Designing a minibinder for an AbiEii/AbiGii family nucleotidyl transferase

A binder at this site must pair with an exposed strand and cover greasy side chains while accommodating the charged groups scattered among them. The target is a nucleotidyl transferase of the AbiEii/AbiGii toxin family, from Candidatus Atribacteria bacterium HGW-Atribacteria-1.

Target sequence: MQIDIGFNDIVYPRPKLIEYPVILDFPKPHLKGYPAESVVSEKFEAMVKLGLLNSRMKDFYDIWLMMHQFDFEGSKLIEALRRTFTYRKTGVPEGQKLFAKEIYDEKSDRQTLWKAFLNKGDIKHAPDKLSLVAKEIERFLYKPLGAINKSEKFDARWKASGPWRCKKSRL

The starting binder has 70 residues: MDLEILEYEPPYASKSGKYFAASLRLLVDGKNIQVLIVKDSDDDDDIYVYGNSDEDMMEEIAEALSELFQ

Structure prediction before any mutation:
Amino acid sequence: MQIDIGFNDIVYPRPKLIEYPVILDFPKPHLKGYPAESVVSEKFEAMVKLGLLNSRMKDFYDIWLMMHQFDFEGSKLIEALRRTFTYRKTGVPEGQKLFAKEIYDEKSDRQTLWKAFLNKGDIKHAPDKLSLVAKEIERFLYKPLGAINKSEKFDARWKASGPWRCKKSRL
Amino acid sequence: MDLEILEYEPPYASKSGKYFAASLRLLVDGKNIQVLIVKDSDDDDDIYVYGNSDEDMMEEIAEALSELFQ
Repeated sequence: MQIDIGFNDIVYPRPKLIEYPVILDFPKPHLKGYPAESVVSEKFEAMVKLGLLNSRMKDFYDIWLMMHQFDFEGSKLIEALRRTFTYRKTGVPEGQKLFAKEIYDEKSDRQTLWKAFLNKGDIKHAPDKLSLVAKEIERFLYKPLGAINKSEKFDARWKASGPWRCKKSRL
Repeated sequence: MDLEILEYEPPYASKSGKYFAASLRLLVDGKNIQVLIVKDSDDDDDIYVYGNSDEDMMEEIAEALSELFQ
């Protein structure tokens, strides 16, 4: 019934491909696939454990991008978070602020690093302020982390860009 | 597995093309699955595929994309 269309028939008409290196022409890549919940959990754990020592700007961007591009199952995300934090022996954050205070300070060197990261990648669709990115990540993770800290289930679904919606309370 | 790329957006790529993140919308056996393809380093030959499926499905998708890009 559905016609199988080969690689590039949707991508090729887009002018954006011409302005960036064509990454799909990269010779013979070996690709490794991972669930988005696992990736978010590992990146977030590293950001919490290392704080300013290893809070790479790309990790903020990657989580921000994934929360805007993917749907997430709440049960899968909290299981991934529990597993990662337990395995790495990192305490799960409590409260609304998840990161070091410098991440929220628009005058810190973290904001300067964020702008440099965006400029190097010609990234135009992410917020100019790292503090806003951090607040969006908190909006994404606050309820899952709350469920973990209360030892509760989290039967909700994140549609890309959110918010979390409880499956049983729709109207 | 039937895999078709429906959309492709390269939200980040360095000038050298050795670092990138690209967003793809796939049709996999009649289901829409979104993935992010990421390469972070010159020293790492691996390209990562992040997506909203389980580990087994993500492994199969990565293998199908690897074959498609050959």

All structures and binding effects here are computed and would need experiments to confirm them. Each trial alters the current lead, which is initially the starting binder. Substitutions always refer to the binder.

1. True or false: S14E weakens predicted binding? False, it is roughly equal. In a binder loop, Ser14 only grazes target Lys120, while the longer glutamate rests against it. The binder shifts and its Tyr8 reaches target Glu19, but no salt bridge appears at position 14. The current lead stays.

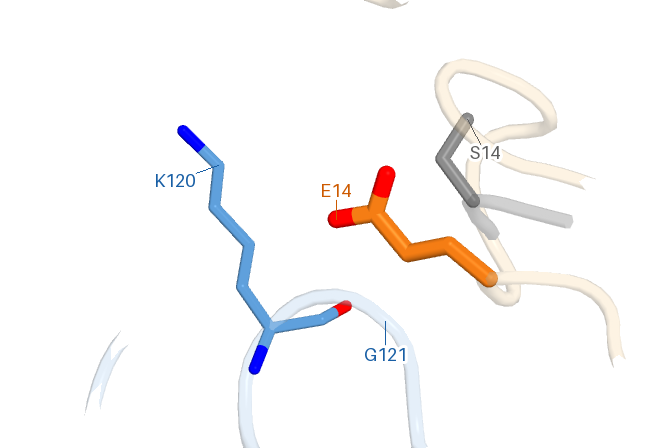
S14E near target Lys120 and Gly121, with the old side chain in gray, the new one in orange and target residues in blue. Each close-up shows one of several predicted models, with close polar atoms joined by dashes; the text counts only contacts that most of the models share.

2. Is Y8L likely to improve, impair or maintain binding? It is predicted to maintain it. Tyr8, on the binder's first strand, has no consistent partner, whereas leucine meets target Tyr20 as the binder repositions. This added nonpolar contact brings no clear advantage, so Tyr8 remains.

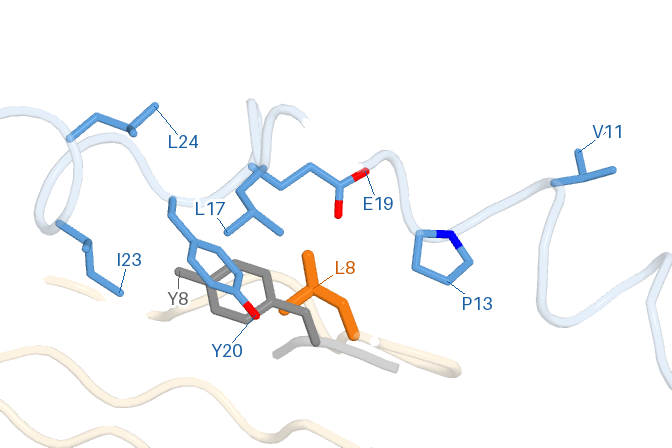
Y8L with nearby target residues, including Glu19, Tyr20 and Ile23.

3. Is I47Q good or bad for predicted binding? Neither. Ile47, on the binder's fourth strand, touches target Phe26 and Leu31. Glutamine loses Phe26 but keeps Leu31 and the backbone hydrogen bonds to target His30 and Lys32. Those bonds need no particular side chain, which may explain the tolerance. The substitution is not kept.

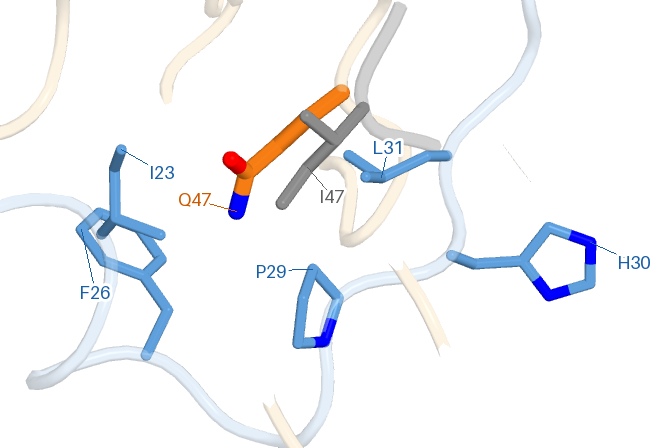
I47Q beside target Phe26, His30 and Leu31.

4. Are F20T, D46Y and L68N together tolerated without loss of affinity? Yes, predicted affinity is about unchanged. Threonine preserves the second strand's contact with target Ile23. In a loop, Tyr46 gives up aspartate's salt bridge to target Lys32 and lies against that lysine and His30. On the binder's helix, Asn68 finds target Tyr20. Gains and losses could be cancelling, and none of these substitutions carries forward.

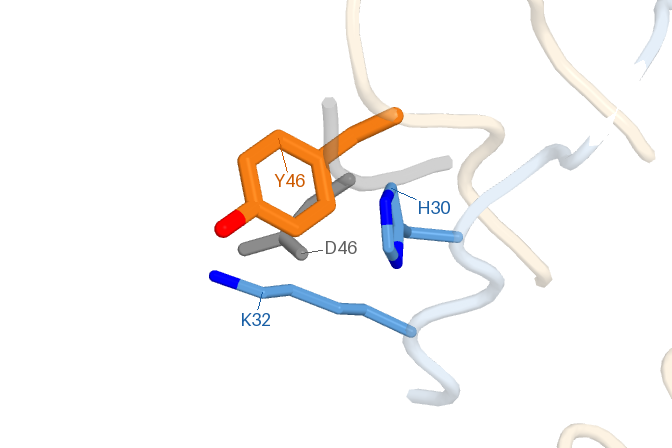
D46Y beside target His30 and Lys32.

5. Does F20V strengthen or weaken the modelled complex? It does neither. Valine touches target Ile23 just as phenylalanine does, while the binder shifts and its Asp40 pairs with target Lys43. At this stage the ring seems dispensable, but removing it gains nothing, so Phe20 stays.

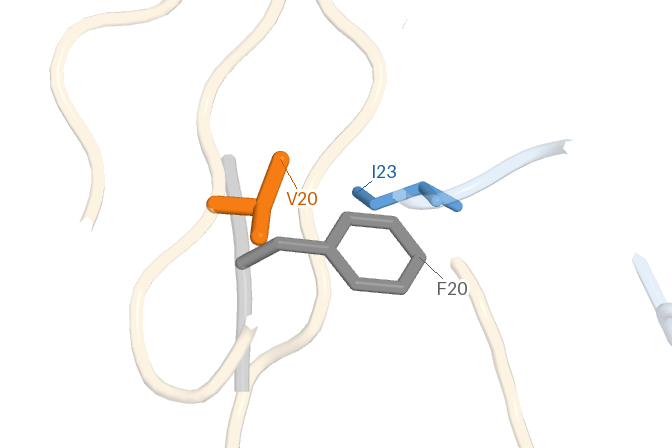
F20V beside target Ile23.

6. True or false: the Y12R variant is expected to bind less tightly? False, it is about level. Tyr12, on the first strand, leans on target Ile123, while arginine only brushes target Leu65, Gln69 and His125. The binder settles differently, gaining contacts with target Tyr20 and Pro21 that may compensate. The current lead is unchanged.

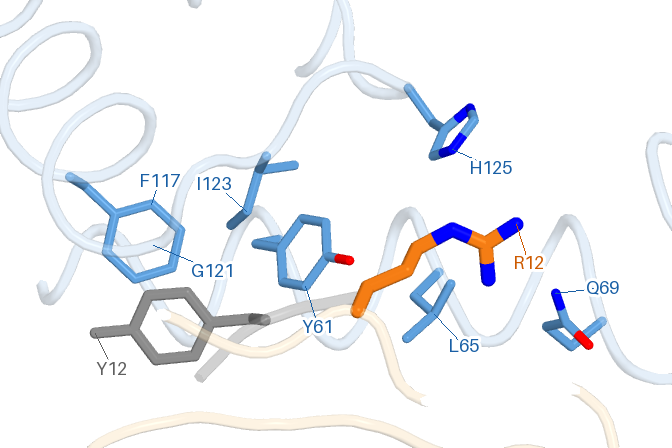
Y12R among target Leu65, Gln69, Ile123 and His125.

7. Should E9V improve, impair or maintain binding? It likely maintains it, by the prediction. Glu9, also on the first strand, forms a salt bridge with target Arg14, and valine has no lasting partner. Water competes well for charged groups, so this bridge may be worth little. Glu9 is retained.

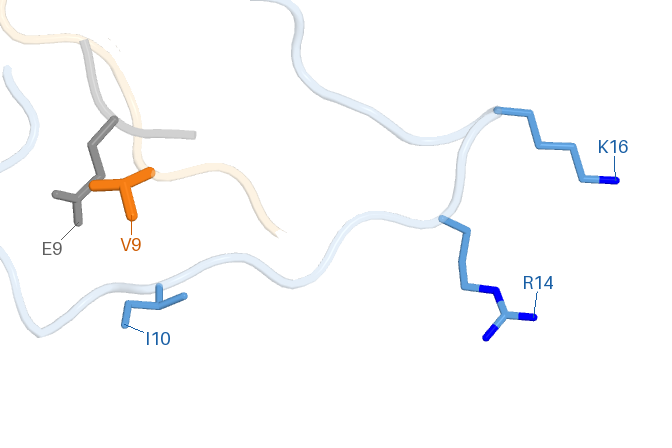
E9V near target Ile10, Arg14 and Lys16.

8. Is V49F good or bad for binding? Bad, with a large predicted loss. Like valine, phenylalanine on the fourth strand touches target Leu31 and bonds through its backbone to target Lys32 and Tyr34, so its own contacts do not explain the drop. The binder shifts and its Ser66 loses a hydrogen bond to target Leu31, perhaps because the ring is too bulky here. Val49 stays.

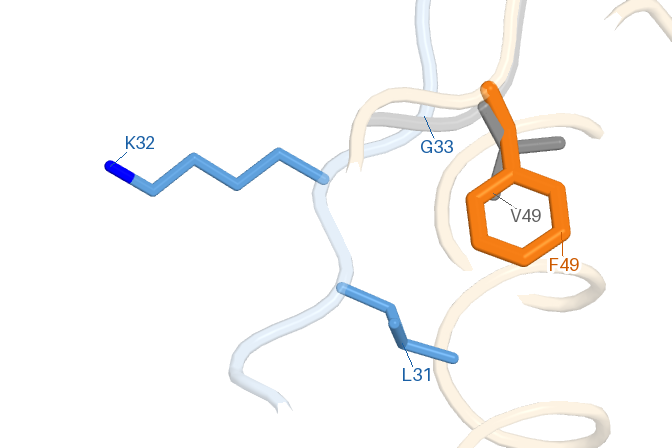
V49F beside target Leu31, Lys32 and Gly33.

9. Is Y19F tolerated without loss of affinity? Yes, and predicted affinity even improves. Tyr19, in a binder loop, makes no persistent contact, but phenylalanine settles against target Lys120 and Gly121. Without a hydroxyl to keep hydrated, the ring may be easier to bury. The binder also shifts, bringing its Tyr12 onto target Tyr61 and its Ile5 and Phe69 onto target Tyr20. This variant becomes the current lead.

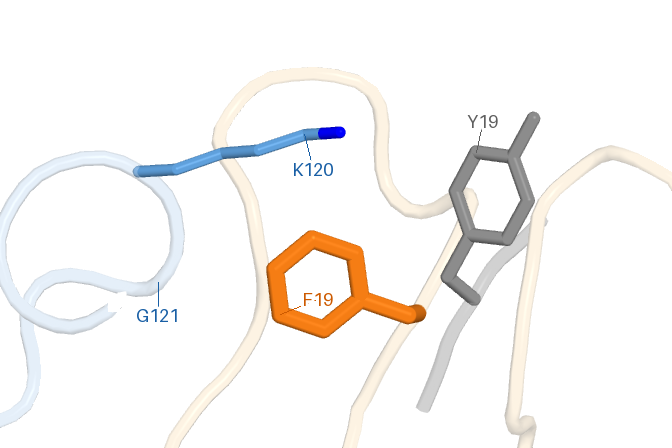
Y19F beside target Lys120 and Gly121.

10. Does P11I strengthen or weaken the complex? It strengthens it in the model. Pro11 hardly reaches target His125, whereas isoleucine makes a hydrophobic contact with target Leu65. Isoleucine also suits a strand better than proline, which could help. Binder Tyr50 gains target Tyr34, although contacts with target Gln69 and Phe70 are lost elsewhere. P11I joins Y19F in the current lead.

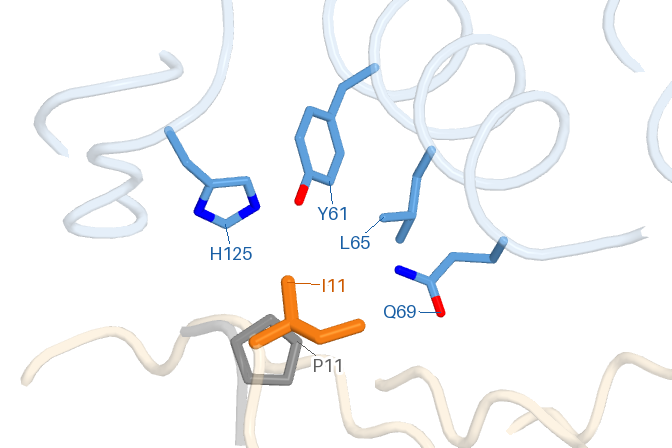
P11I among target Tyr61, Leu65, Gln69 and His125.

11. True or false: Y48D lowers predicted affinity? False, it stays much the same. Tyr48, on the fourth strand, lies across target Lys32 and Tyr34, and aspartate keeps only Tyr34. The neighboring binder Val49 picks up Lys32, and the ring appears to be optional. The substitution is not adopted.

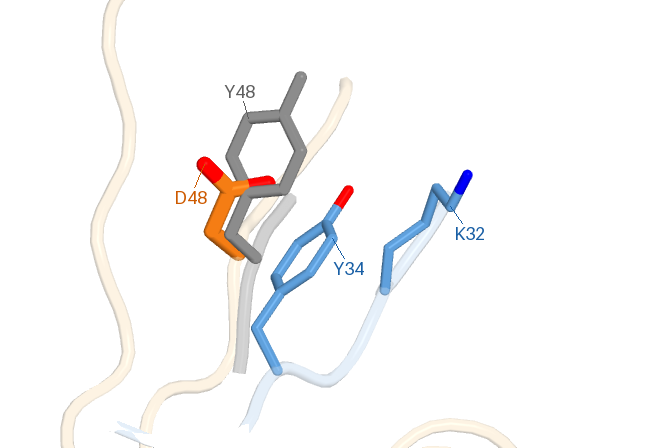
Y48D beside target Lys32 and Tyr34.

12. Would S66E improve, impair or maintain binding? The estimate is that it maintains it. From the binder's helix, Ser66 hydrogen bonds to the backbone of target Leu31. Glutamate bonds to target His30 instead and lies along Pro29, His30 and Leu31. One polar link seems to replace another evenly, and Ser66 remains.

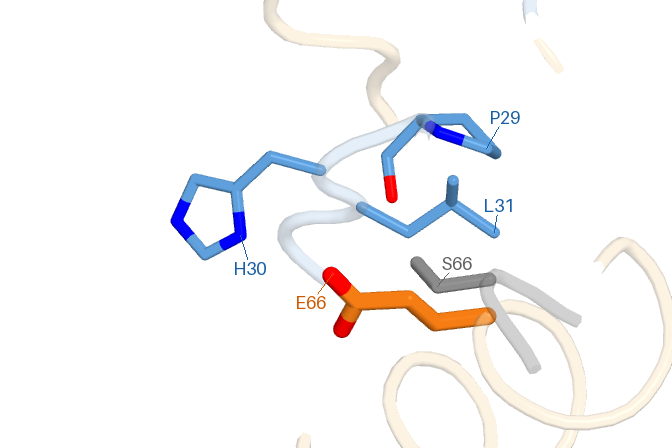
S66E beside target Pro29, His30 and Leu31.

13. Are I5M, A13R and I37L together good or bad for binding? Good, according to the prediction. On the first strand, position 5 moves from target Tyr20 to Pro21. Ala13 only skims target Gly121 and Asp122, whereas arginine lies against target Val22 and forms a salt bridge with Asp25. On the third strand, Leu37 keeps isoleucine's contact with target Ile23. Binder Tyr8 and Ser14 also gain hydrogen bonds to the target backbone. The charge pairing is a plausible contributor, but no substitution is tested alone. All three enter the current lead.

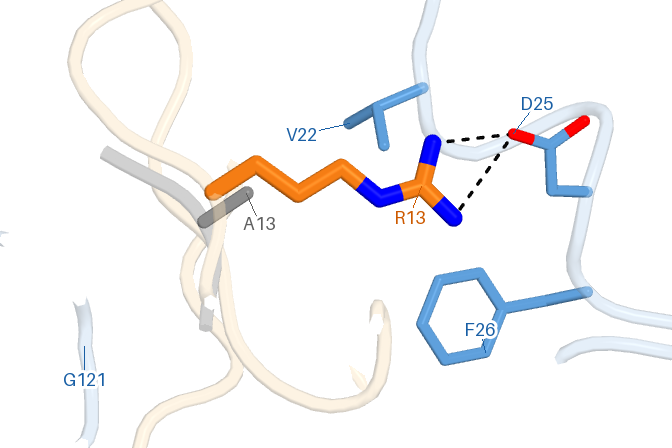
A13R with target Val22, Asp25, Phe26 and Gly121.

14. Is F20M tolerated without loss of affinity? No, predicted affinity falls. Phe20 now sits against target Val22 and Phe26. Methionine touches both too, but binder contacts with target Met66, Phe70 and Phe117 disappear elsewhere. Threonine and valine are tolerated in trials 4 and 5, where position 20 faces target Ile23, so any preference for a rigid ring probably belongs to the new surroundings. Phe20 stays.

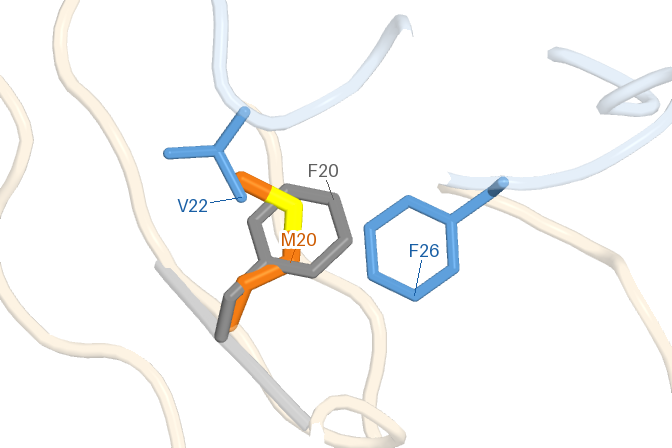
F20M beside target Val22 and Phe26.

15. Does Y50H strengthen or weaken the modelled complex? It weakens it greatly. Tyr50, on the fourth strand, contacts target Tyr34, Val39 and Met66, and histidine loses Tyr34. Binder Ser14 also loses its backbone bond to target Gly121, and binder Leu36 leaves target Met66. A smaller, more polar ring probably fills this hydrophobic patch poorly. The current lead keeps Tyr50.

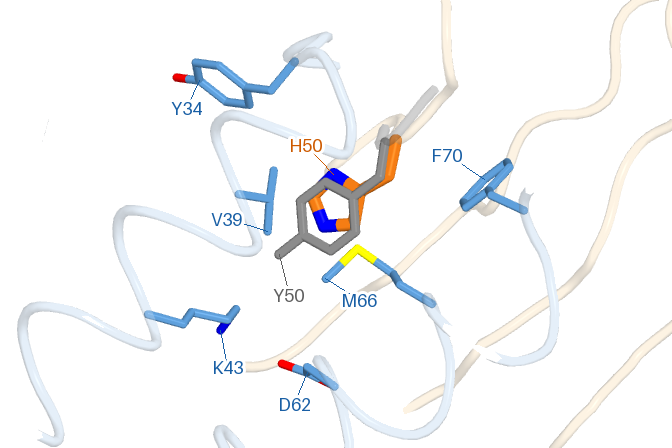
Y50H among target Tyr34, Val39 and Met66.

16. True or false: Y12K, S14F and F20L together reduce predicted binding? True, by a wide margin. Lys12 keeps target Ile123 and bonds to the backbone of Asp122, but loses tyrosine's contacts with target Tyr61 and Gly121. Phe14 lacks serine's backbone bond to Gly121. Leu20 leaves target Val22 and Phe26 and only grazes Lys58 and Ile123. The salt bridge from binder Arg13 to target Asp25 also breaks. The loss cannot be pinned on any one substitution, and none is kept.

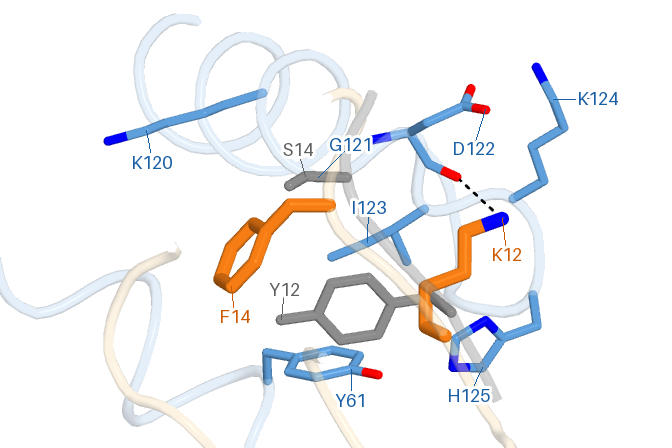
Y12K and S14F near target Tyr61, Lys120, Gly121, Asp122 and Ile123.

The best design overall comes from trial 13 and carries I5M, P11I, A13R, Y19F and I37L. It is predicted to bind far better than the starting binder, with a confidently modelled interface.

Final sequence: MDLEMLEYEPIYRSKSGKFFAASLRLLVDGKNIQVLLVKDSDDDDDIYVYGNSDEDMMEEIAEALSELFQ

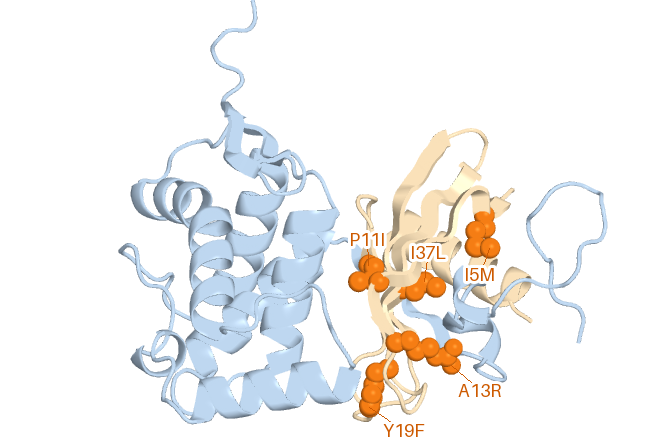
The final complex, with the target in pale blue, the binder in pale orange and side chains that differ from the start as orange spheres.

What does this target want? The predictions favor a binder whose residues 47, 49 and 51 pair through their backbones with the target strand and its continuation, from His30 to Ala36. They favor a compact valine at 49 against target Leu31, and a large aromatic tyrosine at 50 against target Tyr34, Val39 and Met66.

Around that core, the predictions favor nonpolar side chains: Ile11 on target Leu65, Phe19 on target Lys120 and, in the final arrangement, Phe20 on target Val22 and Phe26. Binder Arg13 opposite target Asp25 is favored as part of a set with Met5 and Leu37. The replacements tried singly at binder positions 8, 9, 12, 14, 47, 48 and 66 make little predicted difference, though most are tested only on the starting binder. The changes to avoid, by these estimates, are a bulky ring at 49, histidine at 50, methionine at 20 in the final design, and the combination of Y12K, S14F and F20L.